# Minibinder variants against Microbacterium trigger factor

The target is trigger factor from Microbacterium.

Target sequence: MASHGIDENAAFAEILERLTKKYAEVPPERIEAIVNEVRAEMSSAKVRDFVPVLAEREVKKRVKLELA

Starting binder: SKINDETSLSEIQRRLLRNIREYTRELVKWFRKMGYSEEEIRDMLLNKGKPTIINAAIRALGLSEKLLKKYGESLEKEGEKHVEKIILEALAQ

Folding the sequences together gives this model.
């Protein structure tokens, strides 16, 4: 696992862009805050390639809860 | 031990499957530690996780650009052939 990994910064930038468009009724800065929170919570995970997949799921869940 | 131009495809495939097993075990451990139900873990891995597991396992081989160009597609297909069974085995542990 010491060689090439995914570019996590690019993956999270794509997540932020997609979710900002998807949840246009939510202020973009609030979506970014949630993304940053989720990213920080997963910072110690060993399975780095799966982090963006799980993180997007978690961000969507939290955004939906705020809209309820 | 590194994979080089002299490493056989069959040895590369064996290491791929070992990497898929190891990565999948770590994913299951991580999801259980995070508190996901067994049903949620199964769904994430079987319905969303296969390409990510296979791609991570291939990257972990550390193949040169030449070898990745030569074998990458066949390794993806080999991973696809086995990944569901490996996921189910990991969930049973």
């Amino acid at each position: 696992m010491a060689s090439h990994g995914i570019d996590e910064n690019a993956a999270f930038a794509e997540i932020l862009e997609r979710l900002t468009k998807k949840y246009a009724e939510v202020p973009p800065e609030r979506i970014e805050a949630i993304v940053n929170e989720v990213r920080a919570e997963m910072s110690s995970a060993k399975v780095r390639d799966f982090v963006p997949v799980l993180a997007e799921r978690e961000v969507k869940k939290r955004v939906k809860l705020e809209l309820a | 031990s590194k994979i080089n131009d002299e490493t056989s495809l069959s040895e590369i495939q064996r290491r791929l499957l070992r990497n898929i097993r190891e990565y999948t075990r770590e994913l299951v451990k991580w999801f259980r530690k995070m508190g996901y139900s067994e049903e949620e873990i199964r769904d994430m891995l079987l319905n969303k996780g296969k390409p990510t597991i296979i791609n991570a396992a291939i990257r972990a081989l550390g193949l040169s650009e030449k070898l990745l160009k030569k074998y990458g597609e066949s390794l993806e297909k080999e991973g696809e052939k086995h990944v569901e069974k490996i996921i189910l085995e990991a969930l049973a542990q």

Every structure and every effect on binding described here comes from computational prediction, and none is measured.

## 1. Trp30Gln

Trp30, on the binder's first helix, lies against target Met42, Ala45, Val47, Val51 and Leu54. Trp30Gln is a predicted loss for binding, and the starting design remains the incumbent. The variant cannot be placed reliably on the target. A smaller, polar amide is probably a poor substitute for an indole on this nonpolar patch.

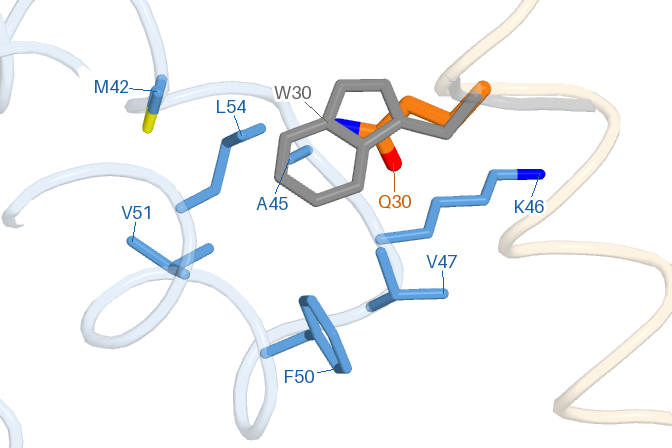
Trp30Gln overlaid on the earlier pose near target Met42, Ala45, Val47 and Leu54, with the old side chain gray, the new one orange and target residues blue. Only one of the repeated predictions is pictured each time, with dashes for its possible hydrogen bonds; the description keeps to bonds found in a majority of the models.

## 2. Leu27His

Binder Leu27, one turn earlier, touches target Val47 and Phe50. Predicted binding after Leu27His is sharply reduced, so leucine stays. No dependable pose emerges, but burying a polar imidazole against these hydrophobic residues is likely to be costly.

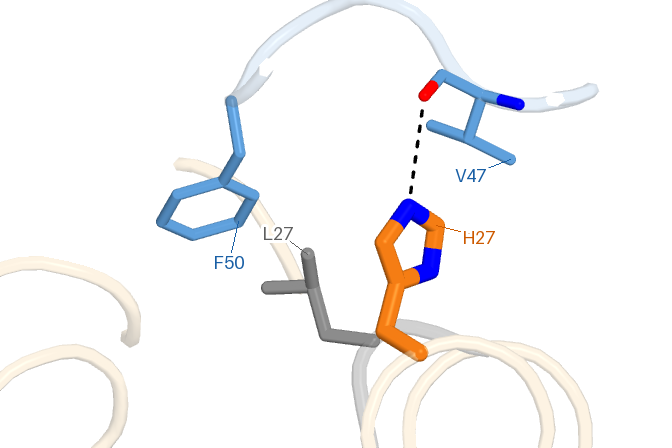
Leu27His beside target Val47 and Phe50.

## 3. Leu45Arg and Arg59Pro

On the binder's second helix, Leu45 contacts target Phe50 and Arg59 forms a salt bridge with target Asp49. Together, Leu45Arg and Arg59Pro appear to impair modelled binding severely, and both are dropped. The variant's position is uncertain. A charge beside the aromatic ring or a proline within the helix could each be responsible.

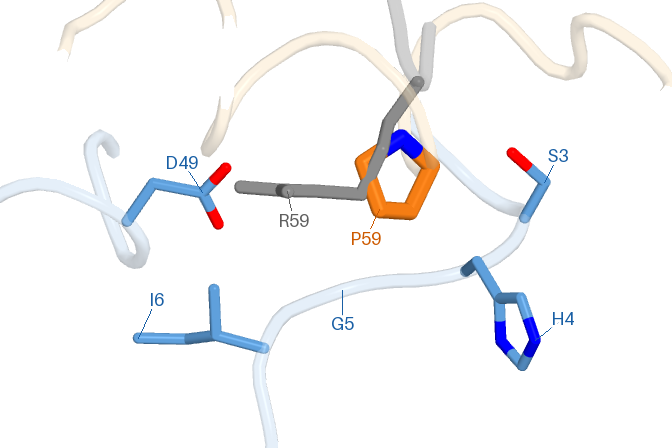
Arg59Pro overlaid on the earlier pose near target His4, Gly5 and Asp49.

## 4. Tyr23Met

Tyr23, on the binder's first helix, rests on target Val47 and hydrogen-bonds to the backbone of target Asp49 and Phe50. The Tyr23Met variant's affinity is estimated to be higher than the starting design's, making it the incumbent.

Methionine keeps the Val47 contact without the hydrogen bonds, and the pose shifts. Binder Glu26 now meets target Ala45 and Lys46 and hydrogen-bonds to the Lys46 backbone. Binder Leu27 and Trp30 leave target Val47, and Trp30 also leaves Val51. The flexible side chain may let the helix settle more favorably.

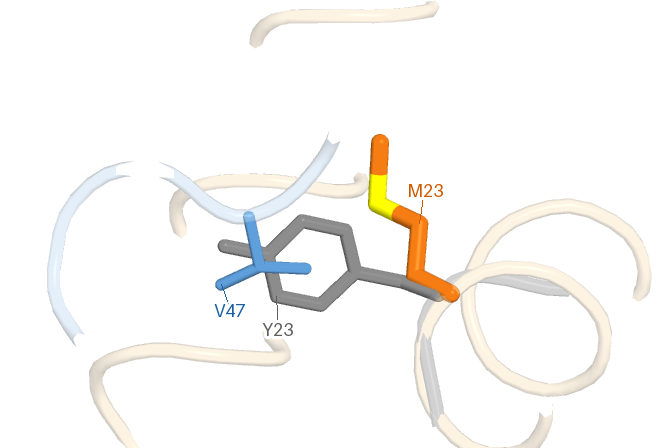
Tyr23Met beside target Val47, with the old binder overlaid on the new pose.

## 5. Leu27Ile

Binder Leu27 now touches only target Phe50. Leu27Ile is a computed loss for binding and is set aside.

Isoleucine reaches both Val47 and Phe50 on the target. Among other rearrangements, binder Glu26 trades its packing against target Ala45 and Lys46 for Val47, and binder Gly35 loses a backbone hydrogen bond to target Arg57. Branching close to the backbone may fit this helical site poorly.

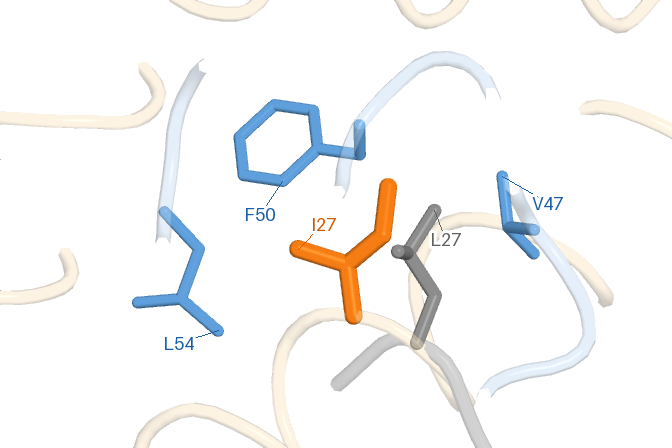
Leu27Ile with target Val47, Phe50 and Leu54.

## 6. Tyr36Glu

Tyr36, in the loop between the binder's first two helices, leans on target Leu54 and Arg57. Expected binding after Tyr36Glu is reduced, and the incumbent stands.

Glutamate forms salt bridges with target Arg57 and Lys61 but gives up Leu54, and the hydrogen bond from binder Gly35 to Arg57 disappears. The new charge pairs apparently do not repay those losses.

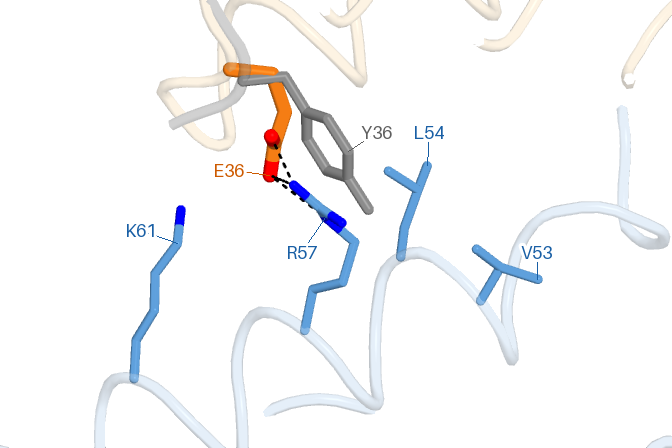
Tyr36Glu with target Val53, Leu54, Arg57 and Lys61.

## 7. Thr52Ile

Thr52, on the binder's second helix, sits against target Asp49 and Phe50. Thr52Ile appears to weaken predicted binding greatly and is not kept. There is no trustworthy pose to inspect. Replacing a hydroxyl with extra hydrocarbon may crowd the site or suit the nearby aspartate poorly.

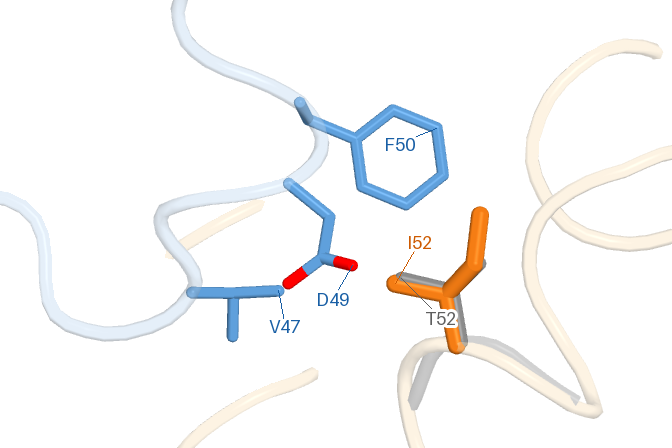
Thr52Ile overlaid on the earlier pose near target Val47, Asp49 and Phe50.

## 8. Glu40Trp and Thr52Ile

Glu40Trp replaces a second-helix binder residue that pairs with target Arg57, while Thr52Ile again alters the contact with target Asp49 and Phe50. This variant's estimated affinity is far below the incumbent's, and neither mutation is retained. Its placement is unresolved. Thr52Ile alone already gives a large drop, so the effect of Glu40Trp cannot be separated.

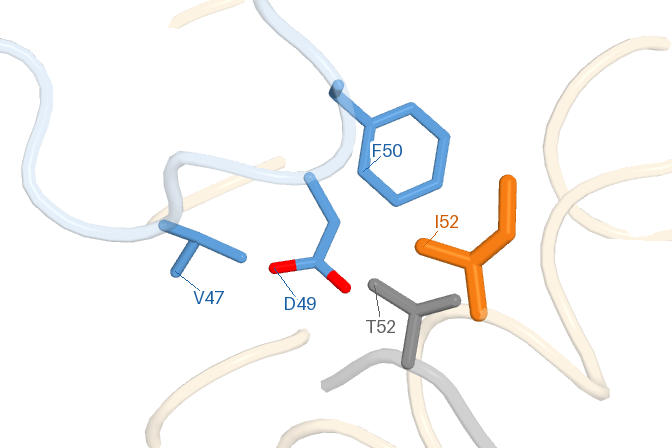
Thr52Ile in the double variant, with target Val47, Asp49 and Phe50.

## 9. Tyr36Trp

Binder Tyr36 still lies against target Leu54 and Arg57. Tyr36Trp is a predicted gain for binding and joins Tyr23Met in the incumbent.

Tryptophan preserves both contacts and adds target Val53. Binder Leu27 regains target Val47, and binder Glu26 hydrogen-bonds to that residue's backbone. Taken with the glutamate result, this suggests that the loop position benefits from broad nonpolar coverage of the target helix.

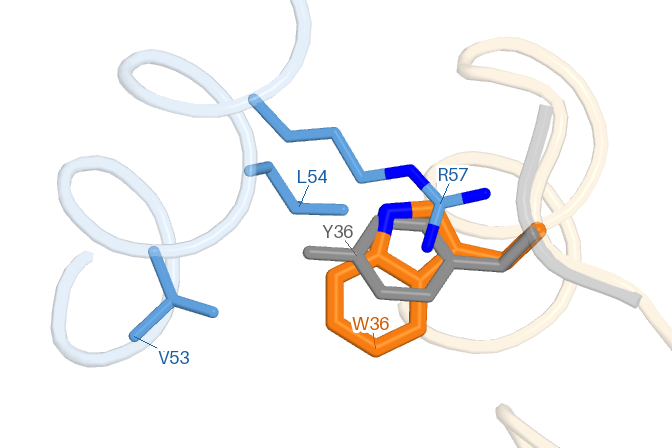
Tyr36Trp with target Val53, Leu54 and Arg57.

## 10. Leu17Arg

Leu17, on the binder's first helix, makes no persistent contact with the target. Modelled binding after Leu17Arg is essentially unchanged, and the incumbent keeps leucine. Arginine finds no lasting partner either, as expected for a position outside the interface.

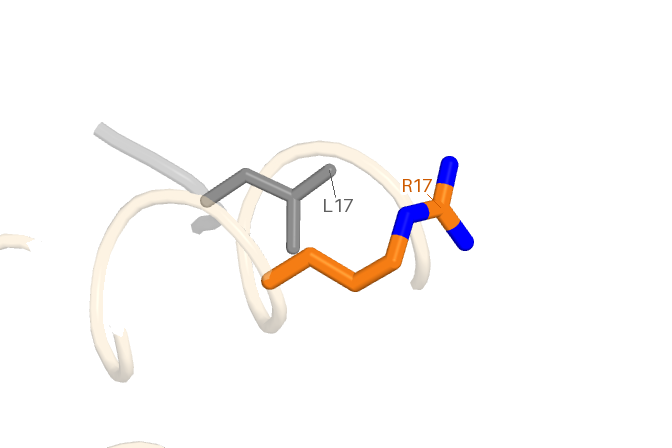
Leu17Arg, with no target residue near enough to draw.

## 11. Trp30Val

In the incumbent, binder Trp30 covers target Met42 and Ala45. Trp30Val appears to impair computed binding heavily and is discarded. The bound arrangement is too uncertain to interpret. Valine is nonpolar but short, which suggests that hydrophobicity without reach is insufficient here.

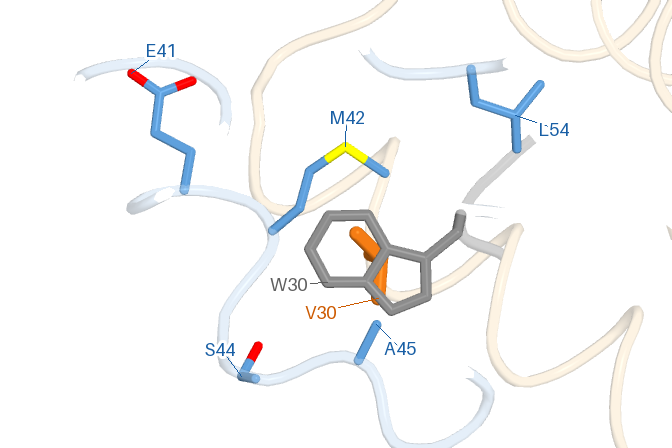
Trp30Val near target Glu41, Met42, Ser44, Ala45 and Leu54.

## 12. Trp30Ser

Trp30Ser puts a small hydroxyl side chain in place of the same binder ring over target Met42 and Ala45. The variant's affinity is estimated to be much lower than the incumbent's, so tryptophan stays.

Serine has no stable target contact, and binder Glu26 loses its hydrogen bond to the target Val47 backbone. All three replacements at this position point to a need for a large nonpolar surface.

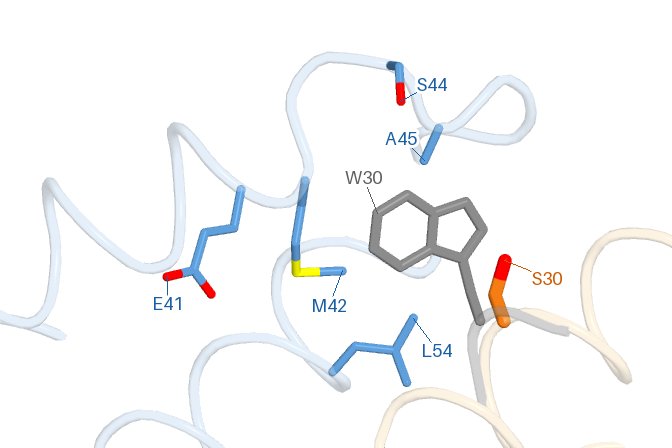
Trp30Ser near target Glu41, Met42, Ser44, Ala45 and Leu54.

## 13. Leu27Ala

Binder Leu27 currently contacts target Val47 and Phe50. Leu27Ala is a modelled gain for binding and is carried forward.

Alanine touches only Phe50, while binder Phe31 gains target Val53. Since histidine and isoleucine both fare worse than leucine, space here may be limited. A small residue with a strong helical preference could let its neighbors fit better.

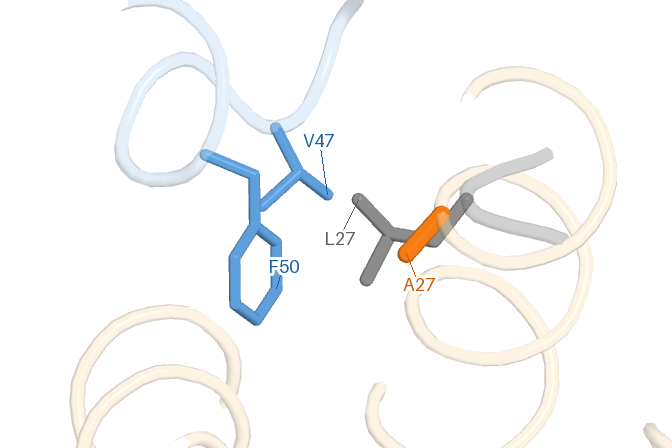
Leu27Ala beside target Val47 and Phe50.

## 14. Glu40Gln and Arg59Tyr

Binder Glu40 pairs with target Arg57. Binder Arg59 pairs with target Asp49, touches target His4 and Gly5, and hydrogen-bonds to the His4 backbone. Predicted binding after Glu40Gln and Arg59Tyr is greatly reduced, leaving the incumbent in place.

Glutamine makes a hydrogen bond to Arg57, and tyrosine retains only packing against His4. Losing both salt bridges plausibly explains the drop, although each mutation's share is unknown.

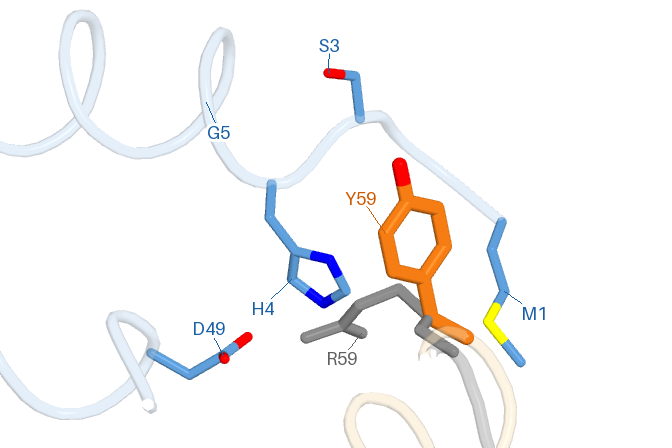
Arg59Tyr near target His4, Gly5 and Asp49.

## 15. Glu40Arg

Glu40Arg reverses the binder's charge in the salt bridge with target Arg57. It appears to weaken modelled binding severely and is rejected.

The two arginines now sit close together and probably repel each other. Binder Glu26 also loses its hydrogen bond to target Val47, while binder Phe31 and Arg59 lose target Val53 and Gly5, respectively. This single mutation supports keeping an acid at position 40.

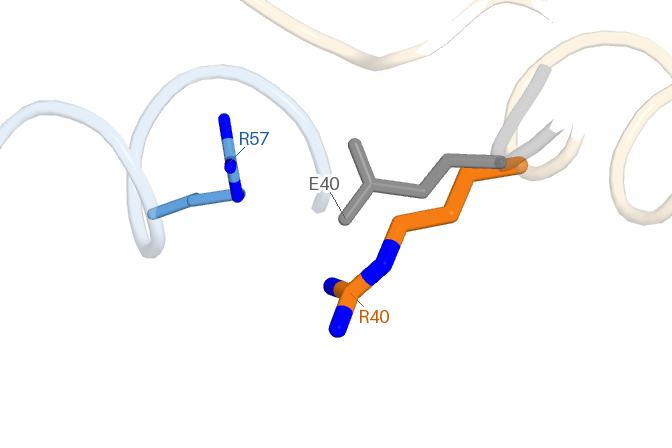
Glu40Arg beside target Arg57.

## 16. Met44Tyr and Arg59Glu

Met44Tyr changes a second-helix binder residue that only grazes target Val53. Arg59Glu replaces the binder's partner for target Asp49, His4 and Gly5. The variant's affinity is estimated to exceed the incumbent's, and both mutations are adopted.

Tyrosine lies against target Phe50 and Val53, whereas glutamate has no consistent target contact. Binder Glu22 gains a salt bridge with target Lys46, and binder Ala56 reaches target Val47. Binder Glu26 loses its hydrogen bond to Val47, and binder Phe31 leaves Val53. Added aromatic packing may outweigh the lost arginine contacts, but neither mutation is tested alone.

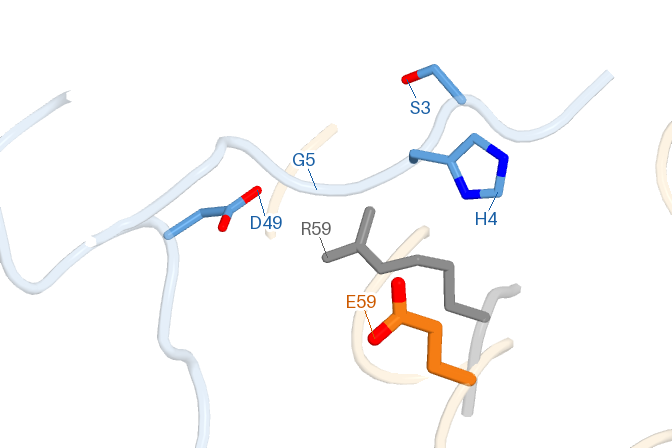
Arg59Glu near target Ser3, His4, Gly5 and Asp49.

## The resulting design and what the target favors

Variant 16 ranks best overall, with predicted binding far better than the starting design's. It carries Tyr23Met, Leu27Ala, Tyr36Trp, Met44Tyr and Arg59Glu.

Final binder: SKINDETSLSEIQRRLLRNIREMTREAVKWFRKMGWSEEEIRDYLLNKGKPTIINAAIEALGLSEKLLKKYGESLEKEGEKHVEKIILEALAQ

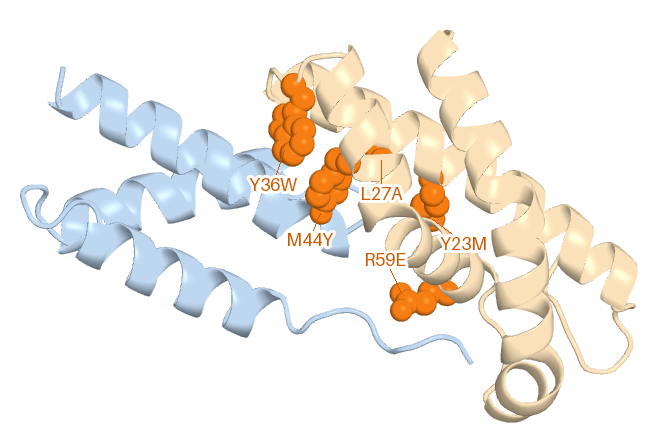
The whole final complex, with the target pale blue, the binder pale orange and side chains that differ from the start as orange spheres.

The predictions favor a largely nonpolar binder face around target Phe50, formed by Ala27, Phe31, Tyr44, Leu45, Thr52 and Ile53. Side-chain size needs to match each site. Tryptophan is preferred at binder position 30, over target Met42 and Ala45, and at position 36, over target Val53, Leu54 and Arg57. Position 27 does best with a small alanine, and position 23 does better with flexible methionine than with tyrosine against target Val47.

Around that face, the predictions favor an acid at binder position 40, opposite target Arg57. Binder Glu22 and Glu26 engage target Lys46, though neither is varied. The salt bridge to target Asp49 is dispensable, at least when binder Tyr44 is present.

The predictions argue against shrinking binder Trp30, placing histidine or isoleucine at 27, exchanging the aromatic ring at 36 for glutamate, putting a positive charge at 40, or replacing Thr52 with isoleucine.